The target is a bacterial Activator of Hsp90 ATPase homologue 1/2-like C-terminal domain-containing protein.

Target sequence: MTTIHHQVPIHAPVENVYEAISTAQGIGTWWDKQIAVKTDLGLVLVHNPGPEHGAVKMRVVERVPNTRVEWECISQHPRSSPASAWTGTRFMFDLTEADGNLERGRDTILDFRQTGYDEKSEFFESNRAAWGEVLGNLKRVVESNRSQGSAK

Starting minibinder: SESMELANRILDLQNQIEEQLSLLKALGEDYEDDYNEFAGRLDDIMDEINAASDEAEAAGEPVDVEDARAFISELEDLLAEVIAVYEAA

Predicted structure:
Amino acid sequence: MTTIHHQVPIHAPVENVYEAISTAQGIGTWWDKQIAVKTDLGLVLVHNPGPEHGAVKMRVVERVPNTRVEWECISQHPRSSPASAWTGTRFMFDLTEADGNLERGRDTILDFRQTGYDEKSEFFESNRAAWGEVLGNLKRVVESNRSQGSAK
Amino acid sequence: SESMELANRILDLQNQIEEQLSLLKALGEDYEDDYNEFAGRLDDIMDEINAASDEAEAAGEPVDVEDARAFISELEDLLAEVIAVYEAA
């Protein structure tokens, strides 16, 4: 078992990054559109990566404002799907404020971790790379909205 | 739960519409405007569902069942429209 880790510097305030990762609407701007479902296990975010994979279900383990979001994948998937390697893994988004130099405004360091991943999985390297791409979308989306939040 | 069953139905309809949109797009440039209109409608419906689910979560409630069924009806109508255009081609 191993940890996939991406550290992403984002030229936007921590509040804007937190908004993008903490709600179904926010997540849908940079990743798949989510449905937030209240269950006996708590809040579950559900999305569909494609018909051959089945719906991915993420239990929201924790949301600490402007600081942290954590999910656990609780769905089961066909062995042929890359999502089969997600079951039981934890996804952690940790936010740290940093000094920015674009407008002398605040920046964010995002530490993304997926823990409990089987490094022997045939999907390990493609999953690591895919998260790098998806987090790049998050960076672009939040940075494009930065002036709207700070221009006031 | 009923909320999860409705969510699963919505996601299944999304998949079906996306598969039909892919078929429509493959027909070529004559259908590009139809594809863009239908893809935009799907995106808008999913954004509304996305927002409604966040609003329900913030209120500590499941999504209203009648609202969820209305979304499902909108998606079923969209699916039927995409199929009709594809089959008429």
């Amino acid at each position: 078992m191993t940890t996939i880790h991406h550290q992403v510097p984002i030229h936007a305030p921590v509040e804007n990054v937190y908004e993008a990762i903490s709600t179904a609407q926010g997540i849908g701007t940079w990743w798949d559109k989510q449905i937030a479902v209240k269950t006996d296990l708590g809040l579950v975010l559900v999305h569909n990566p494609g018909p051959e994979h089945g719906a991915v279900k993420m239990r929201v383990v924790e949301r600490v404002p402007n600081t942290r979001v954590e999910w656990e994948c609780i769905s089961q998937h066909p062995r042929s799907s890359p999502a089969s390697a997600w079951t039981g893994t934890r996804f952690m988004f940790d936010l740290t404020e940093a000094d920015g130099n674009l407008e002398r405004g605040r920046d964010t360091i995002l530490d993304f971790r997926q823990t409990g991943y089987d490094e022997k999985s045939e999907f390990f390297e493609s999953n690591r790379a895919a998260w790098g791409e998806v987090l790049g979308n998050l960076k672009r989306v939040v940075e494009s909205n930065r002036s709207q939040g700070s221009a006031k | 739960s009923e909320s999860m069953e409705l969510a699963n139905r919505i996601l299944d309809l999304q998949n079906q519409i996306e598969e039909q949109l892919s078929l429509l797009k493959a027909l070529g440039e004559d259908y590009e405007d139809d594809y863009n209109e239908f893809a935009g409608r799907l995106d808008d419906i999913m954004d509304e569902i996305n927002a409604a689910s966040d609003e329900a979560e913030a209120a500590g409630e499941p999504v209203d069942v009648e609202d969820a069924r209305a979304f499902i009806s909108e998606l079923e109508d969209l699916l039927a429209e995409v199929i009709a255009v594809y089959e008429a081609a």

All structures and changes in binding described here were computed, and none was checked by experiment.

## p.Asn8Asp

Asn8, in the binder's first helix, only grazed the target's Lys57. Replacing it with aspartate gave a predicted gain. Asp8 formed a salt bridge with Lys57, probably benefiting from a negative charge on a side chain of nearly unchanged size. This mutant became the working design.

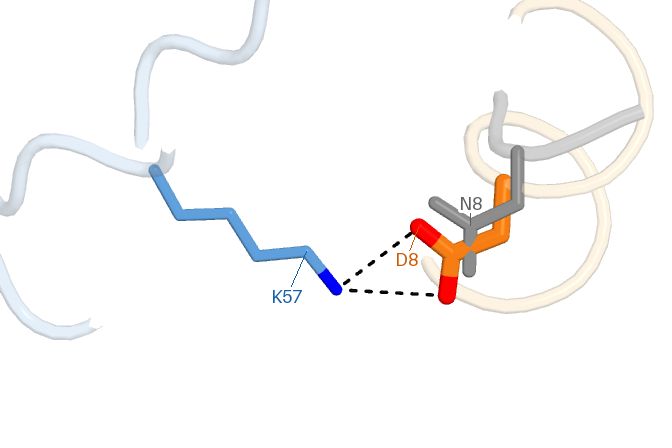
The p.Asn8Asp substitution beside Lys57, with the old side chain gray, the new one orange and the target blue. Only one of the repeated predictions is pictured each time, with dashes for its possible hydrogen bonds; the description keeps to bonds found in a majority of the models.

## p.Asn15Gln/p.Asp54Glu

Both substitutions lengthened a side chain by one carbon. Asn15 had hydrogen-bonded to the target's Asn48 and touched Pro51, while Asp54, in the second helix, lay against target residues 23–25, hydrogen-bonding to Ala24 and Gln25.

Predicted binding was far weaker, and the pair was dropped. Gln15 still bonded to Asn48, but Glu54 traded its contacts for a salt bridge with the target's Arg63. The binder shifted, losing hydrophobic contacts along its first helix. Either substitution could have been responsible.

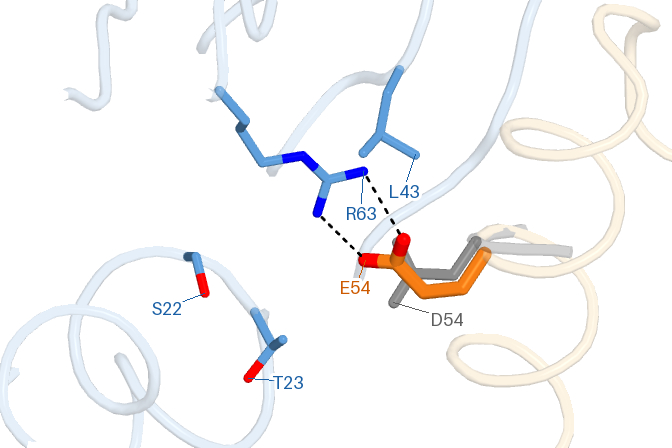
The p.Asp54Glu substitution near target Ser22, Thr23, Leu43 and Arg63, with the old binder laid onto the new pose.

## p.Ala7Ile/p.Asp54Phe

Ala7 rested on the target's Ile35, and Asp54 held its hydrogen bonds to Ala24 and Gln25. With larger, hydrophobic residues at both positions, predicted affinity was higher. Ile7 reached Val37 as well as Ile35, and Phe54 lay against Ala24 and Gln25. Extra buried surface may have outweighed the lost hydrogen bonds, though neither substitution can be credited alone. Both entered the working design.

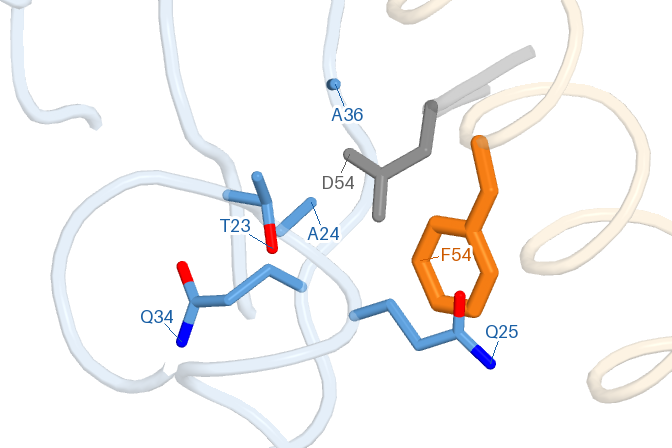
The p.Asp54Phe substitution with target Thr23, Ala24, Gln25, Gln34 and Ala36.

## p.Met4Val

The binder's Met4 spanned Val37, Val44, Val46 and Lys57 on the target's strands. Valine was predicted to destabilize the complex, so methionine stayed. Val4 retained only the Lys57 contact, apparently being too short to cover the hydrophobic patch.

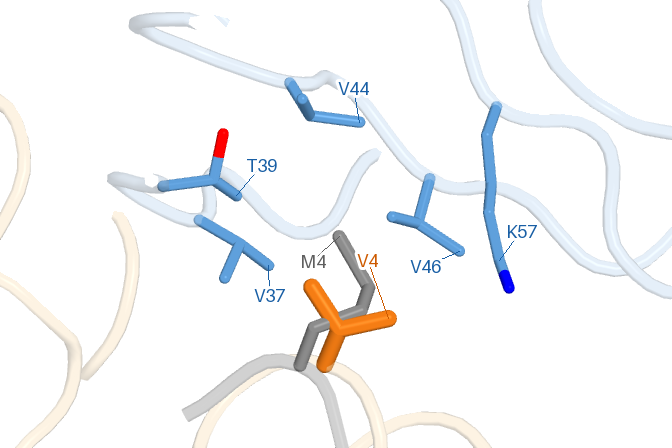
The p.Met4Val substitution with target Val37, Thr39, Val44, Val46 and Lys57.

## p.Leu11Val

In the working design, Leu11 leaned on the target's Asn48. Shortening it to valine was predicted to be tolerated. Val11 made the same contact, suggesting that leucine's extra reach added little. With no clear gain, leucine was retained.

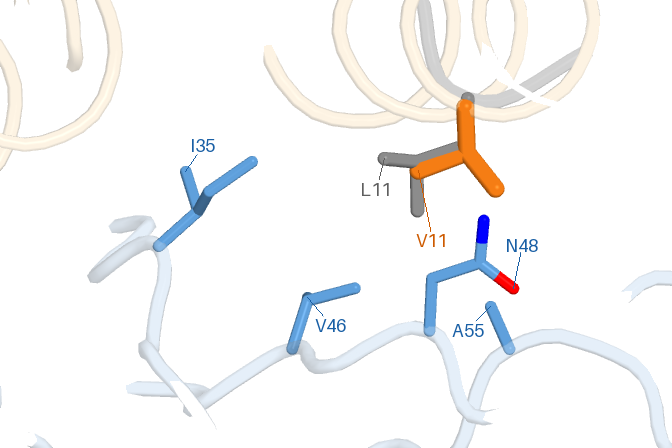
The p.Leu11Val substitution with target Ile35, Val46, Asn48 and Ala55.

## p.Glu18Lys

Glu18, further along the first helix, had no consistent contact with the target. Reversing its charge left predicted affinity essentially unchanged. Lys18 also stayed clear of the target, which probably explains the indifference. It was not adopted.

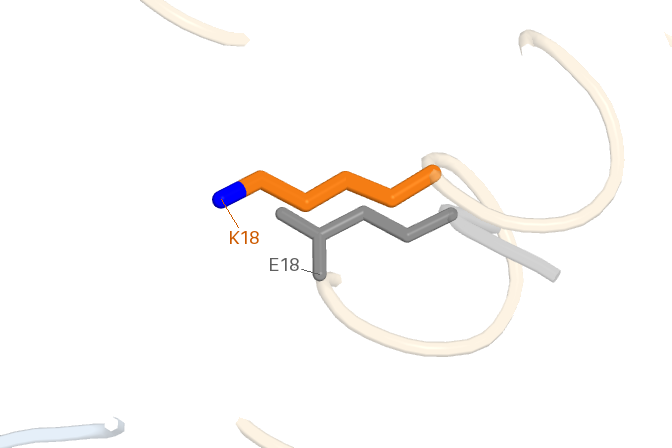
The p.Glu18Lys substitution, with no target residue near enough to draw.

## p.Ile7Leu

Ile7 sat against the target's Ile35 and Val37. Swapping it for its isomer leucine brought a large predicted loss. Leu7 kept Ile35 but met Val46 in place of Val37, and the binder's Glu57 lost touch with target Thr23. The two side chains are similarly hydrophobic, so the branching position likely mattered. Isoleucine stayed.

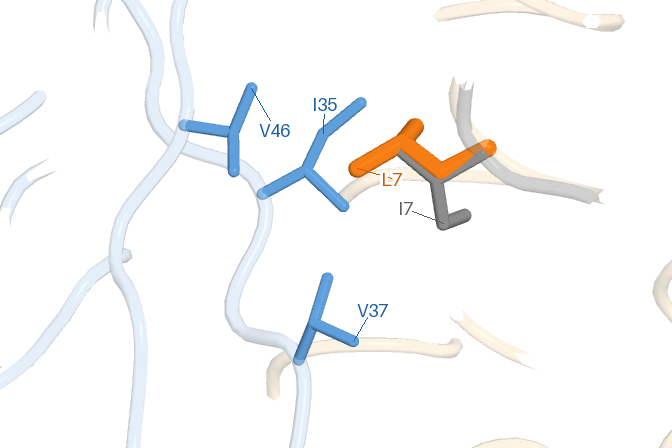
The p.Ile7Leu substitution with target Ile35, Val37 and Val46.

## p.Ser3Pro/p.Gln14Arg

Ser3 brushed the target's Val37 and Lys38, and Gln14 hydrogen-bonded to Asn48. Together, the substitutions were predicted to be highly damaging and were discarded. Pro3 made no lasting contact, Arg14 bonded to the Asn48 backbone, and the binder's Ile49 and Ser53 came away from target Ile35. Proline may have disturbed the start of the helix, or arginine may have been too bulky.

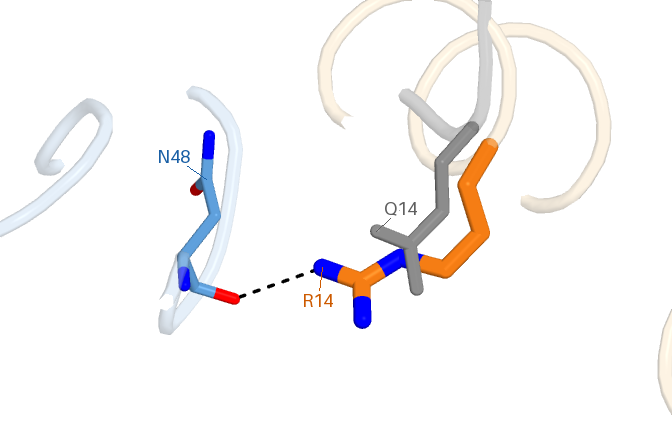
The p.Gln14Arg substitution beside target Asn48.

## p.Glu57Ser/p.Val63Thr

The binder's Glu57 touched target Thr23, Ala36 and Leu43, hydrogen-bonded to the Ala24 backbone and formed a salt bridge with Arg63. The binder's Val63, in a loop, skimmed target Ala36.

Predicted affinity was much lower for this mutant, which was set aside. Thr63 gained a hydrogen bond to the target's Lys38 backbone, but Ser57 made no stable contacts, and Phe54 left Ala24 and Gln25. Losing the glutamate's network seems the likelier cause, although it was not tested alone.

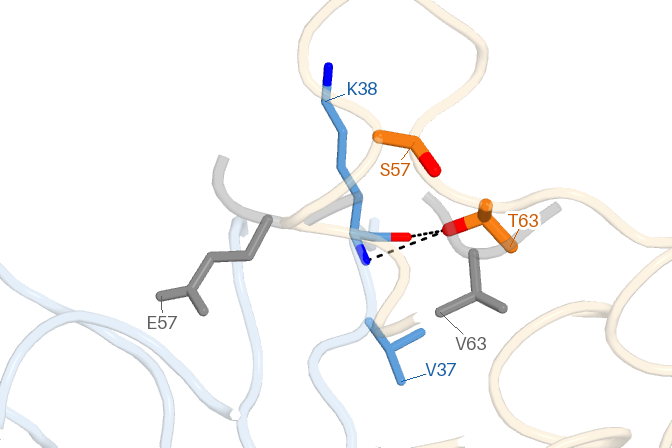
The p.Glu57Ser/p.Val63Thr mutant near target Val37 and Lys38, with the old binder laid onto the new pose.

## p.Asn15Ile

Asn15 still bonded to Asn48 and touched Pro51 in a target loop. Isoleucine was predicted to destabilize the complex severely and was not kept. Ile15 contacted both residues, but its side chain could not hydrogen-bond. The binder's Phe54 and Glu57 also lost contacts with target Ala24, hinting that position 15 helped seat the whole binder.

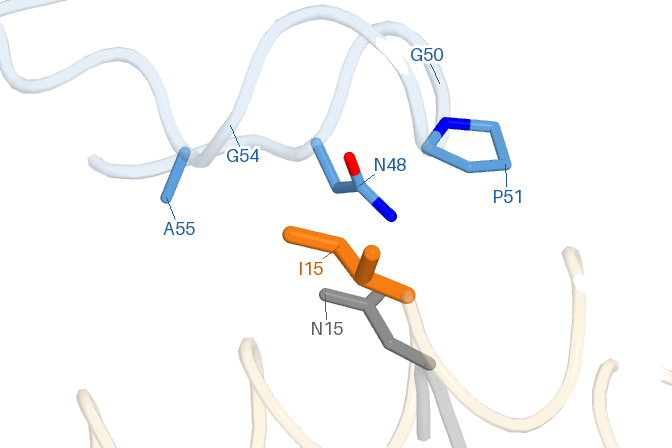
The p.Asn15Ile substitution with target Asn48, Gly50, Pro51, Gly54 and Ala55.

## p.Asn15Ser

The same asparagine, with its Asn48 and Pro51 contacts, was next replaced by a smaller polar residue. A large predicted loss followed, so Asn15 remained. Ser15 preserved both interactions, and the contacts do little to explain the result. Given that the glutamine and isoleucine mutants also fared badly, asparagine's particular length and geometry may have mattered more than simply having a hydrogen bond.

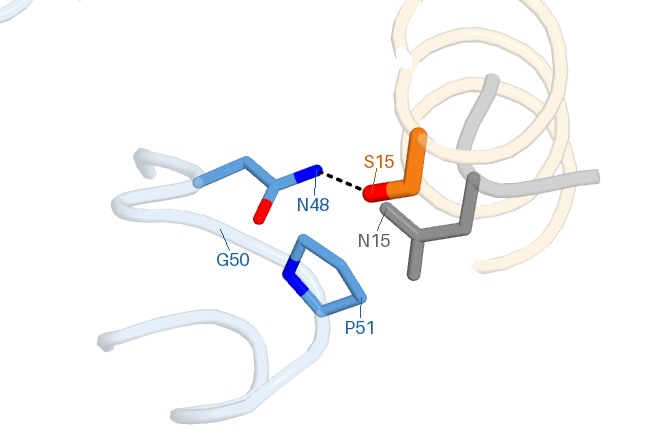
The p.Asn15Ser substitution with target Asn48, Gly50 and Pro51.

## p.Gln14Ile

Gln14 supplied the binder's other hydrogen bond to target Asn48. With isoleucine there, predicted binding was much weaker. Ile14 settled against Ile35, the binder moved, and Met4 lost all three target valines. Glutamine's polar contact may have helped hold the helix in register, and it was retained.

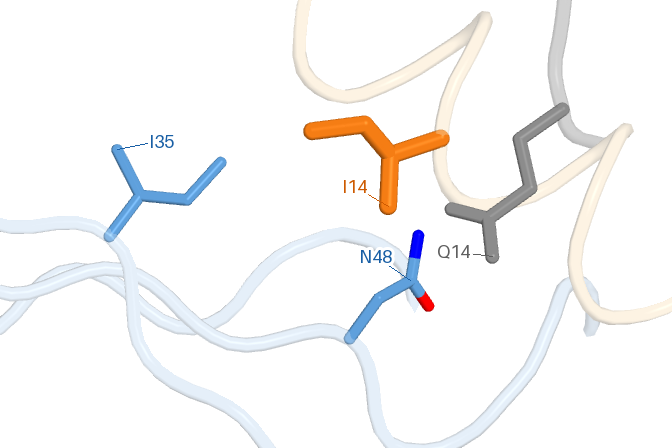
The p.Gln14Ile substitution with target Ile35 and Asn48.

## p.Ser3Arg/p.Ser53Gln

Ser3 lay at the fringe of the target's Val37 and Lys38. Ser53 nestled against Ile35 and Ala36, hydrogen-bonding to the latter's backbone. This pair was predicted to be very damaging and went no further. Arg3 remained peripheral, while Gln53 kept only Ile35 and the binder's Glu57 lost Ala36 and Leu43. Crowding at position 53 is plausible, though Arg3 may have contributed.

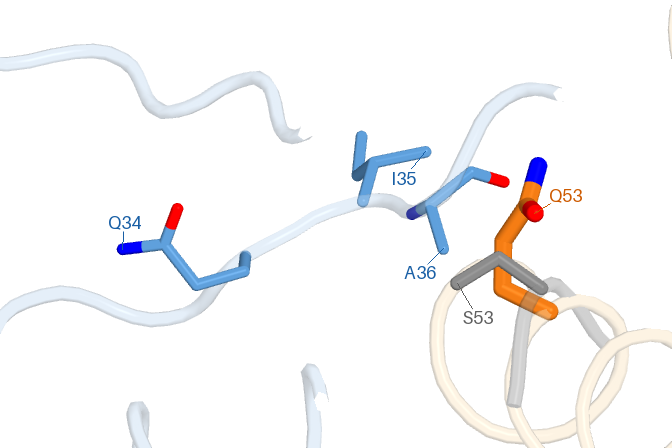
The p.Ser53Gln substitution with target Gln34, Ile35 and Ala36.

## p.Ser53Asp

Here Ser53, the partner of target Ile35 and Ala36, was changed alone. Predicted affinity fell sharply, and serine stayed. Asp53 kept those contacts, including the hydrogen bond, and added Ala24. However, as in the glutamine mutant, Phe54 lost Ala24 and Glu57 lost Ala36. A side chain larger than serine probably displaced these binder neighbors, and burying a charge may have added to the cost.

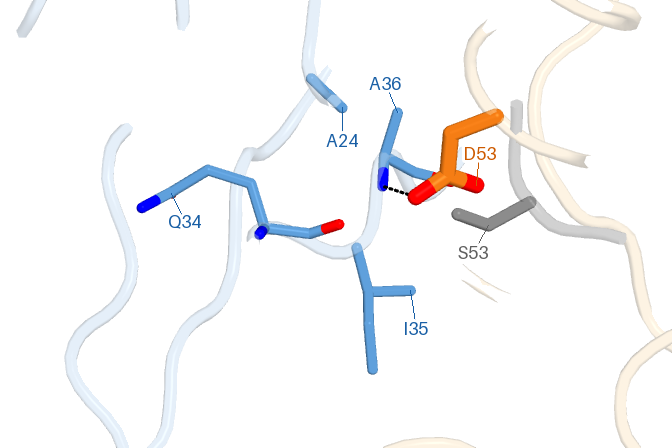
The p.Ser53Asp substitution with target Ala24, Gln34, Ile35 and Ala36.

## p.Asn50Arg

In the working design, Asn50 made only glancing contact with the target's Lys33, Gln34 and Ile35. Arginine was predicted to be advantageous and was carried forward. Arg50 lay against all three residues, so its long side chain apparently added enough packing to offset placing a positive charge near Lys33.

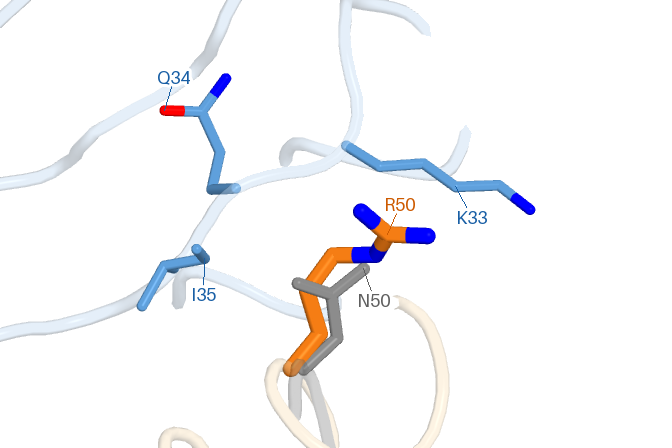
The p.Asn50Arg substitution with target Lys33, Gln34 and Ile35.

## What the predictions favor

The best design carried p.Ala7Ile/p.Asn8Asp/p.Asn50Arg/p.Asp54Phe. Its interface was modelled with confidence, and its predicted binding was far stronger than that of the starting design.

Final sequence: SESMELIDRILDLQNQIEEQLSLLKALGEDYEDDYNEFAGRLDDIMDEIRAASFEAEAAGEPVDVEDARAFISELEDLLAEVIAVYEAA

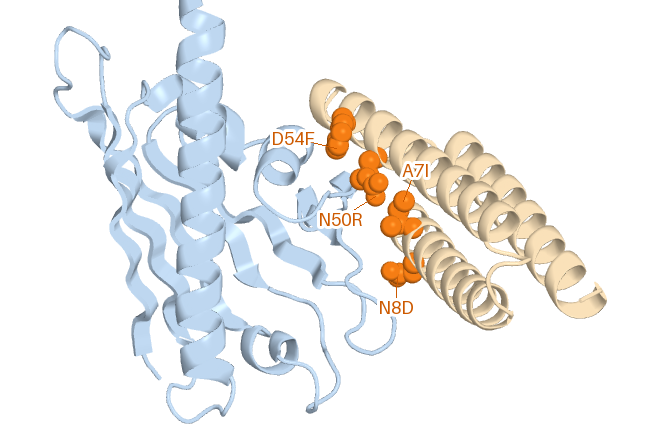
The final complex, with the target pale blue, the binder pale orange and side chains that differ from the start as orange spheres.

On the binder's first helix, the predictions favor a long hydrophobic residue at position 4 and isoleucine at 7, covering the target's valines and Ile35. They also favor aspartate at 8 opposite Lys57, and Gln14 and Asn15 bonding to Asn48. Positions 11 and 18 appear more forgiving.

On the second helix, they favor arginine at 50 along target residues 33–35 and a small serine at 53 against Ala36. Phe54 over Ala24 and Gln25, and Glu57 paired with Arg63, also belong to the preferred interface, though both were tested only alongside other substitutions.

The changes to avoid are shortening position 4, enlarging 53, and making 14 or 15 hydrophobic. Even conservative swaps, such as leucine at 7 or serine at 15, were predicted to be costly, suggesting that this target needs the right side-chain shape as much as the right chemistry.